Nanobody designs against a heavy-metal-associated domain

A phenylalanine on a helix, with two methionines close by, marked this site on our target, a heavy-metal-associated domain-containing protein from Calditrichota. Every structure and binding effect here came from computation; nothing was measured.

Target sequence: MADIQEVTLKVKGMMCGGCENTVQNAVMEVEGVQSVKASHADGTATVVYDAEQTDPMFITMAINGTHYEVVEE

Starting nanobody: EVQLLESGGGEVQPGGSLRLSCAASGFTFSDYTMSWYRQAPGKQREWVSVIKENGLTRYAESVKGRFTISRDNAKNTLYLQMSSLRAEDTAVYYCARNSSSTDPYAIDSWGQGTLVTVKP

That phenylalanine was target Phe58, and the methionines were Met57 and Met61, with acidic Asp55 and Glu72 in nearby loops. The nanobody met them with its three binding loops (CDRs) and framework Trp47. Every swap was in the binder, and each design was built on and compared with the reference, the best design so far.

1. We began with Leu56Asn and Asp103Trp. Leu56, in CDR2, lay against target Gln53, Thr54 and Phe58, while Asp103, in CDR3, sat near the like-charged target Glu72. The pair underperformed in silico. No reliable pose emerged, so neither swap could be singled out.

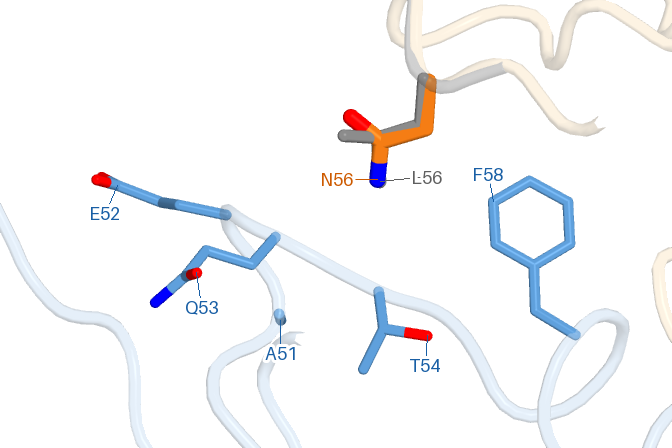
Leu56Asn overlaid on the reference pose near target Gln53, Thr54 and Phe58, with the old side chain gray, the new orange and target residues blue. These views use one predicted model apiece and draw its polar contacts as dashes; the text counts only contacts that most of the models share.

2. Next came Leu56Trp, Thr57Pro and Thr102Glu. Beside the packed leucine, binder Thr57 grazed target Phe58; Thr102 brushed target Met57, Thr60 and Glu72. The calculation disfavored the combination and left its placement uncertain. Another acid near Glu72 may have contributed.

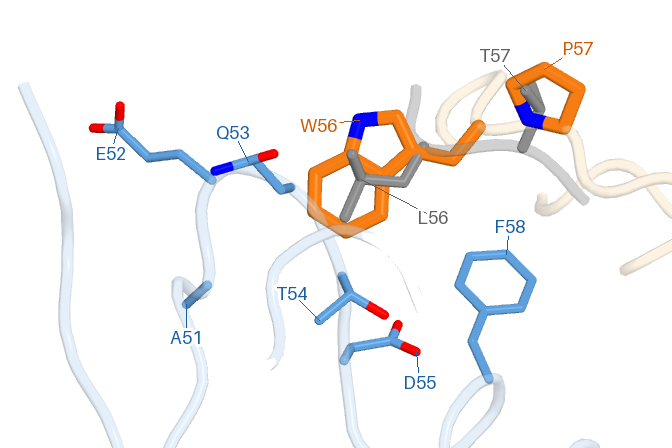
Leu56Trp and Thr57Pro beside target Gln53, Thr54 and Phe58.

3. Ser101Pro, Asp103Asn and Pro104Val reworked CDR3. Ser101 had skimmed target Asp55 and Met57, Asp103 faced target Glu72, and Pro104 rested on target Met57, Thr60 and Met61. This design outperformed the start in silico and became the reference. Pro101 and Asn103 made only light contacts, while Val104 covered both methionines. Relief of charge repulsion plausibly helped, though no swap was isolated.

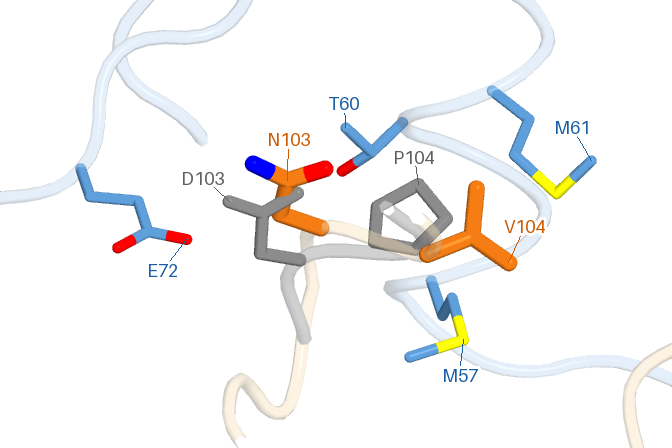
Pro104Val and Asp103Asn with target Met57, Thr60, Met61 and Glu72.

4. Thr33Tyr, Val50Lys and Leu56Val followed. Thr33, in CDR1, leaned on target Met57, Val50 just reached target Met57 and Phe58, and Leu56 spanned target Glu52, Gln53, Thr54 and Phe58. Together they were predicted to weaken binding severely. The complex was unresolved; added bulk and charge beside the hydrophobic helix were possible causes.

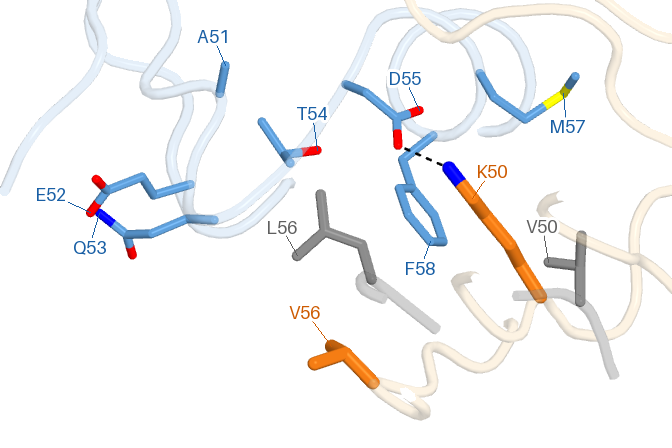
Leu56Val and Val50Lys near target Thr54, Met57 and Phe58.

5. Thr33Met alone lengthened the side chain against target Met57. It was computed to be highly unfavorable, with no dependable pose. Considered alongside the tyrosine, this suggested room for only a small residue.

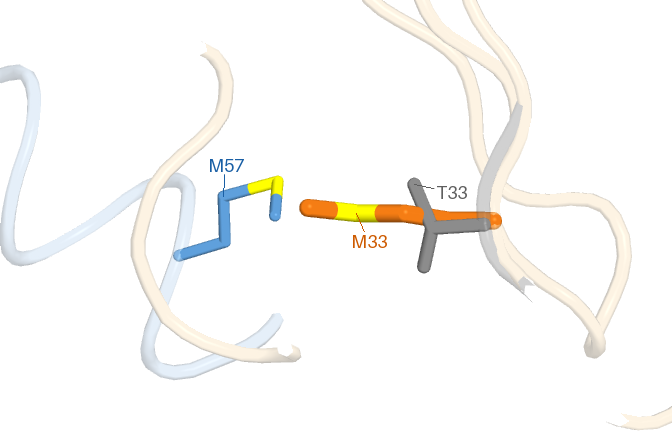
Thr33Met overlaid on the reference pose beside target Met57.

6. Arg58Lys came with Asn103Met. Binder Arg58, in CDR2, lay on target Phe58, and Asn103 scarcely met target Met57 and Glu72. The calculation favored the pair, making it the reference. Lys58 contacted target Phe58 and Met61, and Met103 stretched along target Val70, Val71 and Glu72, although Leu56 let go of target Glu52. Broader nonpolar contact from either swap could explain the gain.

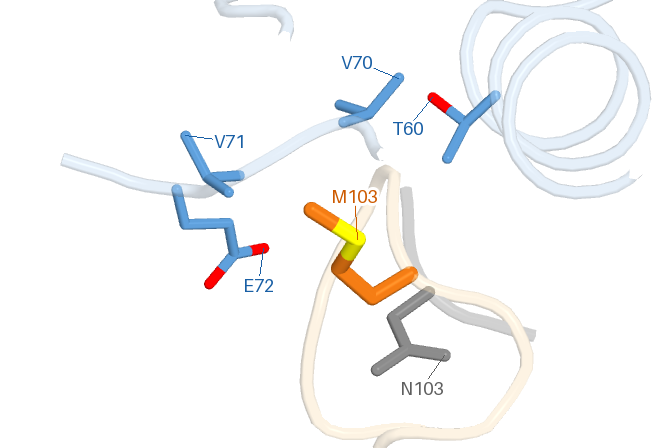
Asn103Met with target Thr60, Val70, Val71 and Glu72.

7. Met103Asp and Val104Pro restored two starting residues, replacing the methionine along target Val70 to Glu72 and the valine on target Met57 and Met61. The design underperformed badly in silico. Pro104 regained target Thr60, but Asp103 again confronted Glu72. Trading packing for repulsion was the likely cost.

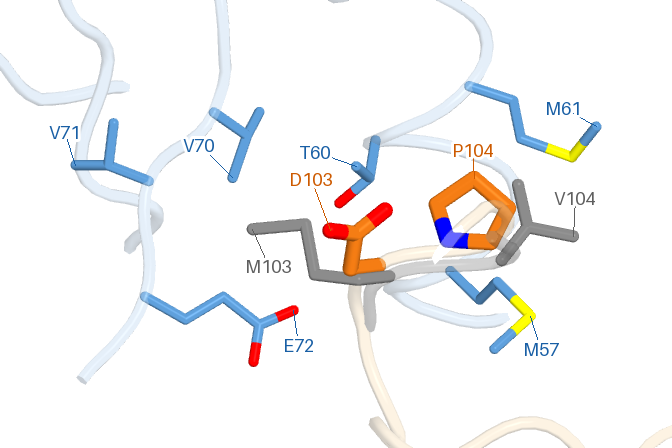
Met103Asp and Val104Pro with target Met57, Met61, Val70 and Glu72.

8. Leu56Asn was now tried by itself, at the contact with target Gln53, Thr54 and Phe58. It was predicted to impair binding greatly, and no convincing pose remained. Asparagine, similar in size but polar, probably made a poor partner for the aromatic ring.

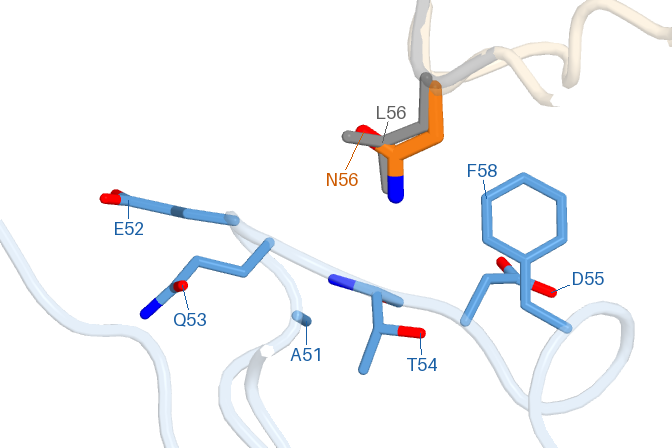
Leu56Asn overlaid on the reference pose near target Gln53, Thr54 and Phe58.

9. Phe29Leu, Leu56Arg and Ser100Gly involved all three loops. Phe29 had no lasting target contact, Leu56 occupied its patch by target Phe58, and Ser100 hydrogen-bonded to target Glu72. The calculation strongly disfavored them and could not settle the binder's position. Losing the leucine or the serine hydroxyl might have been responsible.

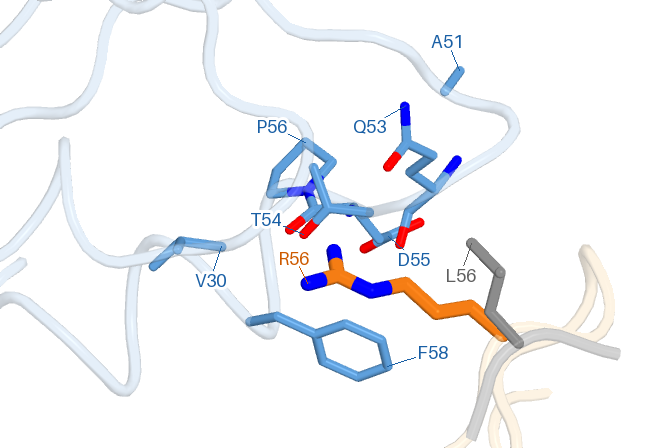
Leu56Arg overlaid on the reference pose near target Gln53, Asp55 and Phe58.

10. Ser100Ile and Thr102Pro replaced two residues that each hydrogen-bonded to target Glu72. Binding was predicted to weaken sharply, and the pose was uncertain. Neither new side chain could donate a hydrogen bond, and proline may also have distorted the loop.

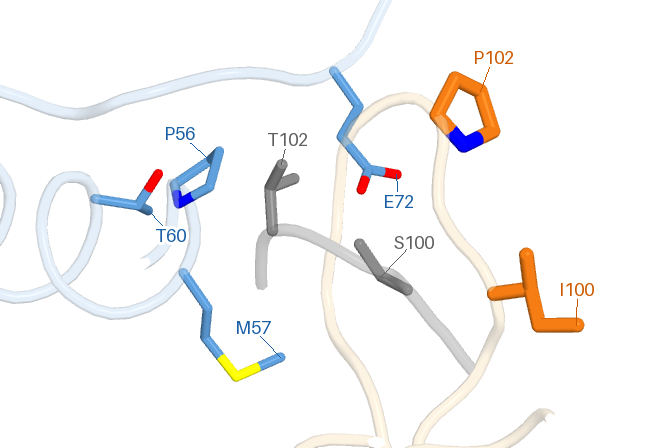
Thr102Pro and Ser100Ile overlaid on the reference pose near target Thr60 and Glu72.

11. Lys52Arg exchanged the CDR2 lysine that formed a salt bridge with target Asp55 and packed against Asp55, Met57 and Phe58. The swap was computed to be very unfavorable. Arginine kept the bridge and lost only the packing on Asp55, so the contacts hardly explained so large a drop.

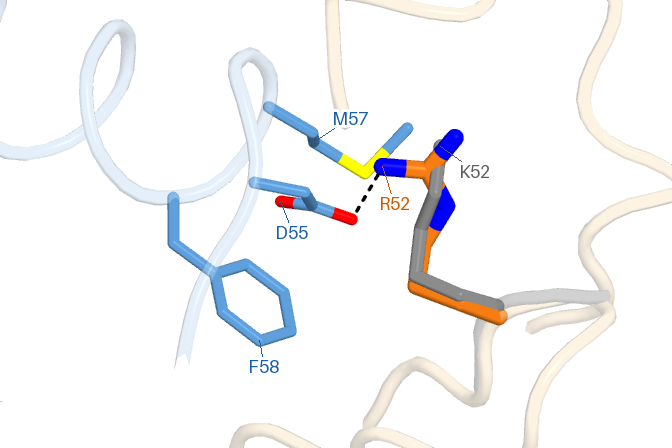
Lys52Arg with target Asp55, Met57 and Phe58.

12. Lys52Asn, Ser100His and Val104Tyr altered the partners of target Asp55, Glu72 and the two methionines, respectively. This design heavily underperformed in silico, yielding no trustworthy complex. Asparagine could not supply the salt bridge, and the two rings may have crowded the interface.

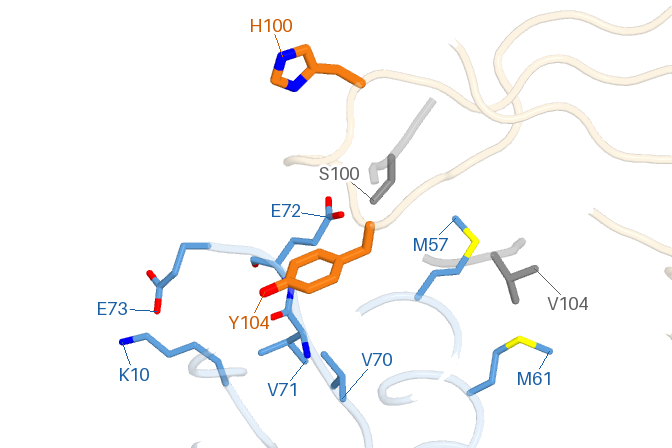
Val104Tyr and Ser100His overlaid on the reference pose near target Met57, Met61 and Glu72.

13. Lys52Arg returned with Val104Gly, changing the bridge to target Asp55 and the cover over target Met57 and Met61. The pair was strongly disfavored by the calculation, with no clear pose. Arginine alone had been costly, so glycine's share remained unknown.

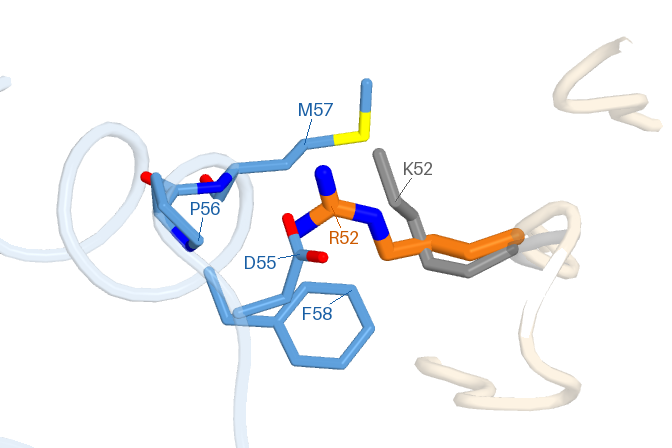
Lys52Arg overlaid on the reference pose near target Asp55, Met57 and Phe58.

14. Lys52Ser, Asn98Tyr and Ser100Tyr replaced the partners of target Asp55 and Glu72, plus an asparagine that grazed target Met57. They were predicted to impair binding severely. No firm placement emerged, though the missing positive charge was a reasonable suspect.

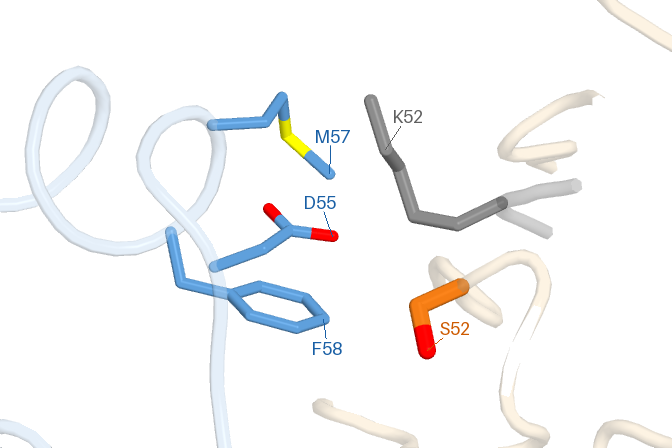
Lys52Ser with target Asp55, Met57 and Phe58.

15. Pro101Lys changed a residue in only glancing contact with target Asp55 and Met57. It underperformed by a wide margin in silico, leaving the pose in doubt. Such faint contacts explained little; perhaps proline's rigidity had held CDR3 in shape.

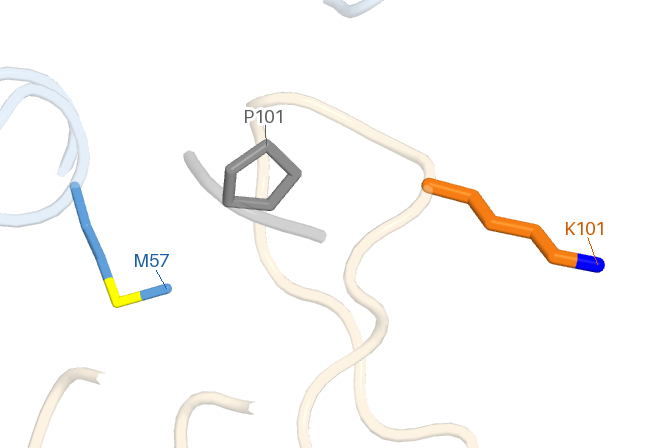
Pro101Lys overlaid on the reference pose beside target Met57.

16. Leu56Arg, alone this time, replaced the leucine against target Gln53, Thr54 and Phe58. It was computed to be deeply unfavorable. Arginine retained those contacts and added a hydrogen bond to the backbone of target Ala51, but binder Lys52 lost target Met57 and binder Met103 lost target Val71. The patch seemed to prefer a nonpolar side chain, even over an extra hydrogen bond.

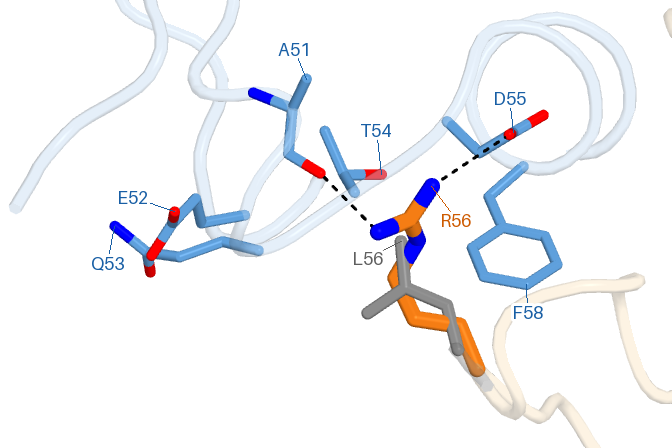
Leu56Arg with target Ala51, Gln53, Thr54 and Phe58.

17. Ser100Asn put an amide in place of the serine bonded to target Glu72. The calculation disfavored it heavily and produced no credible pose. Asparagine can also donate hydrogen bonds, so serine's particular reach and geometry probably mattered.

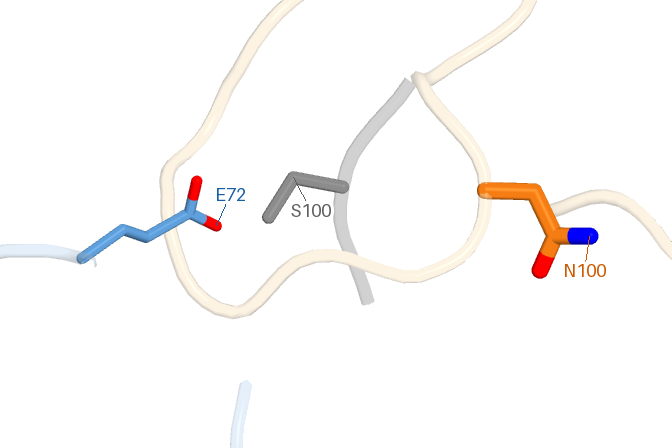
Ser100Asn overlaid on the reference pose beside target Glu72.

18. Thr57Met, Pro101Leu and Met103His came together. Binder Thr57 brushed target Phe58, Pro101 skimmed target Asp55 and Met57, and Met103 lay along target Val70 to Glu72. Binding was predicted to weaken greatly. With the complex unresolved, lost loop rigidity or methionine packing could only be suspected.

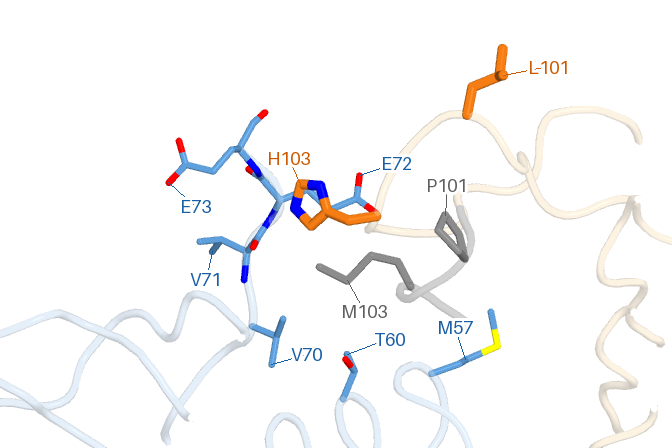
Met103His and Pro101Leu overlaid on the reference pose near target Met57, Val70 and Glu72.

19. Thr102Ile exchanged the threonine hydrogen-bonded to target Glu72 for a nonpolar residue. It was predicted to improve binding and became the reference. Ile102 packed against Glu72 and made a backbone hydrogen bond to target Thr60, while Met103 released target Val71. Isoleucine, branched like threonine, may have preserved the loop's shape while seating it more snugly.

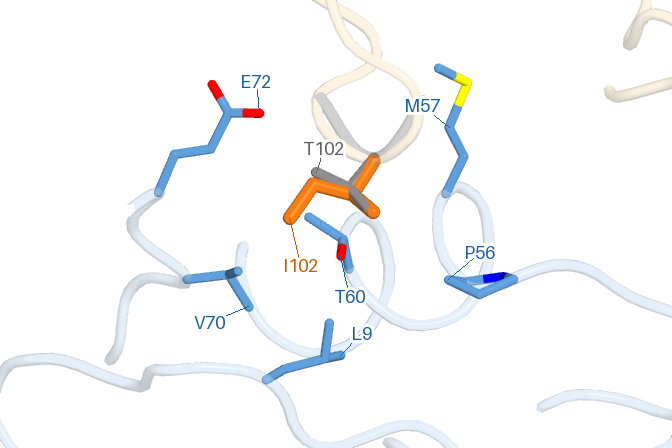
Thr102Ile with target Met57, Thr60, Val70 and Glu72.

Design 19 was the best overall, far outperforming the start in silico with a confidently modelled interface. It carried Arg58Lys, Ser101Pro, Thr102Ile, Asp103Met and Pro104Val.

Final nanobody: EVQLLESGGGEVQPGGSLRLSCAASGFTFSDYTMSWYRQAPGKQREWVSVIKENGLTKYAESVKGRFTISRDNAKNTLYLQMSSLRAEDTAVYYCARNSSPIMVYAIDSWGQGTLVTVKP

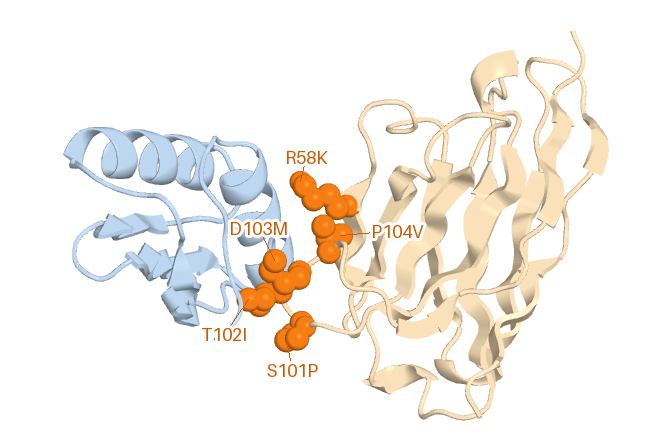
The final complex, with the target pale blue, the binder pale orange and side chains that differ from the start as orange spheres.

So what did this target want? The predictions favored a close-fitting, largely nonpolar cover for its helix: binder Thr33 on target Met57, Trp47 on target Met61, Val104 across both, and Leu56 and Lys58 against target Phe58. For the acidic rim, they favored lysine specifically at binder position 52, bridging to target Asp55, and a small hydroxyl at 100, bonding to target Glu72. Further along CDR3, they preferred proline at 101 and hydrophobic side chains at 102 and 103, beside target Val70 and Glu72. Lys58, Met103 and Val104 were supported only in combinations.

The predictions argued against a long side chain at binder position 33, polar or charged residues at 56 and, less directly, acids near target Glu72. Even conservative swaps at 52 and 100 carried large computed penalties.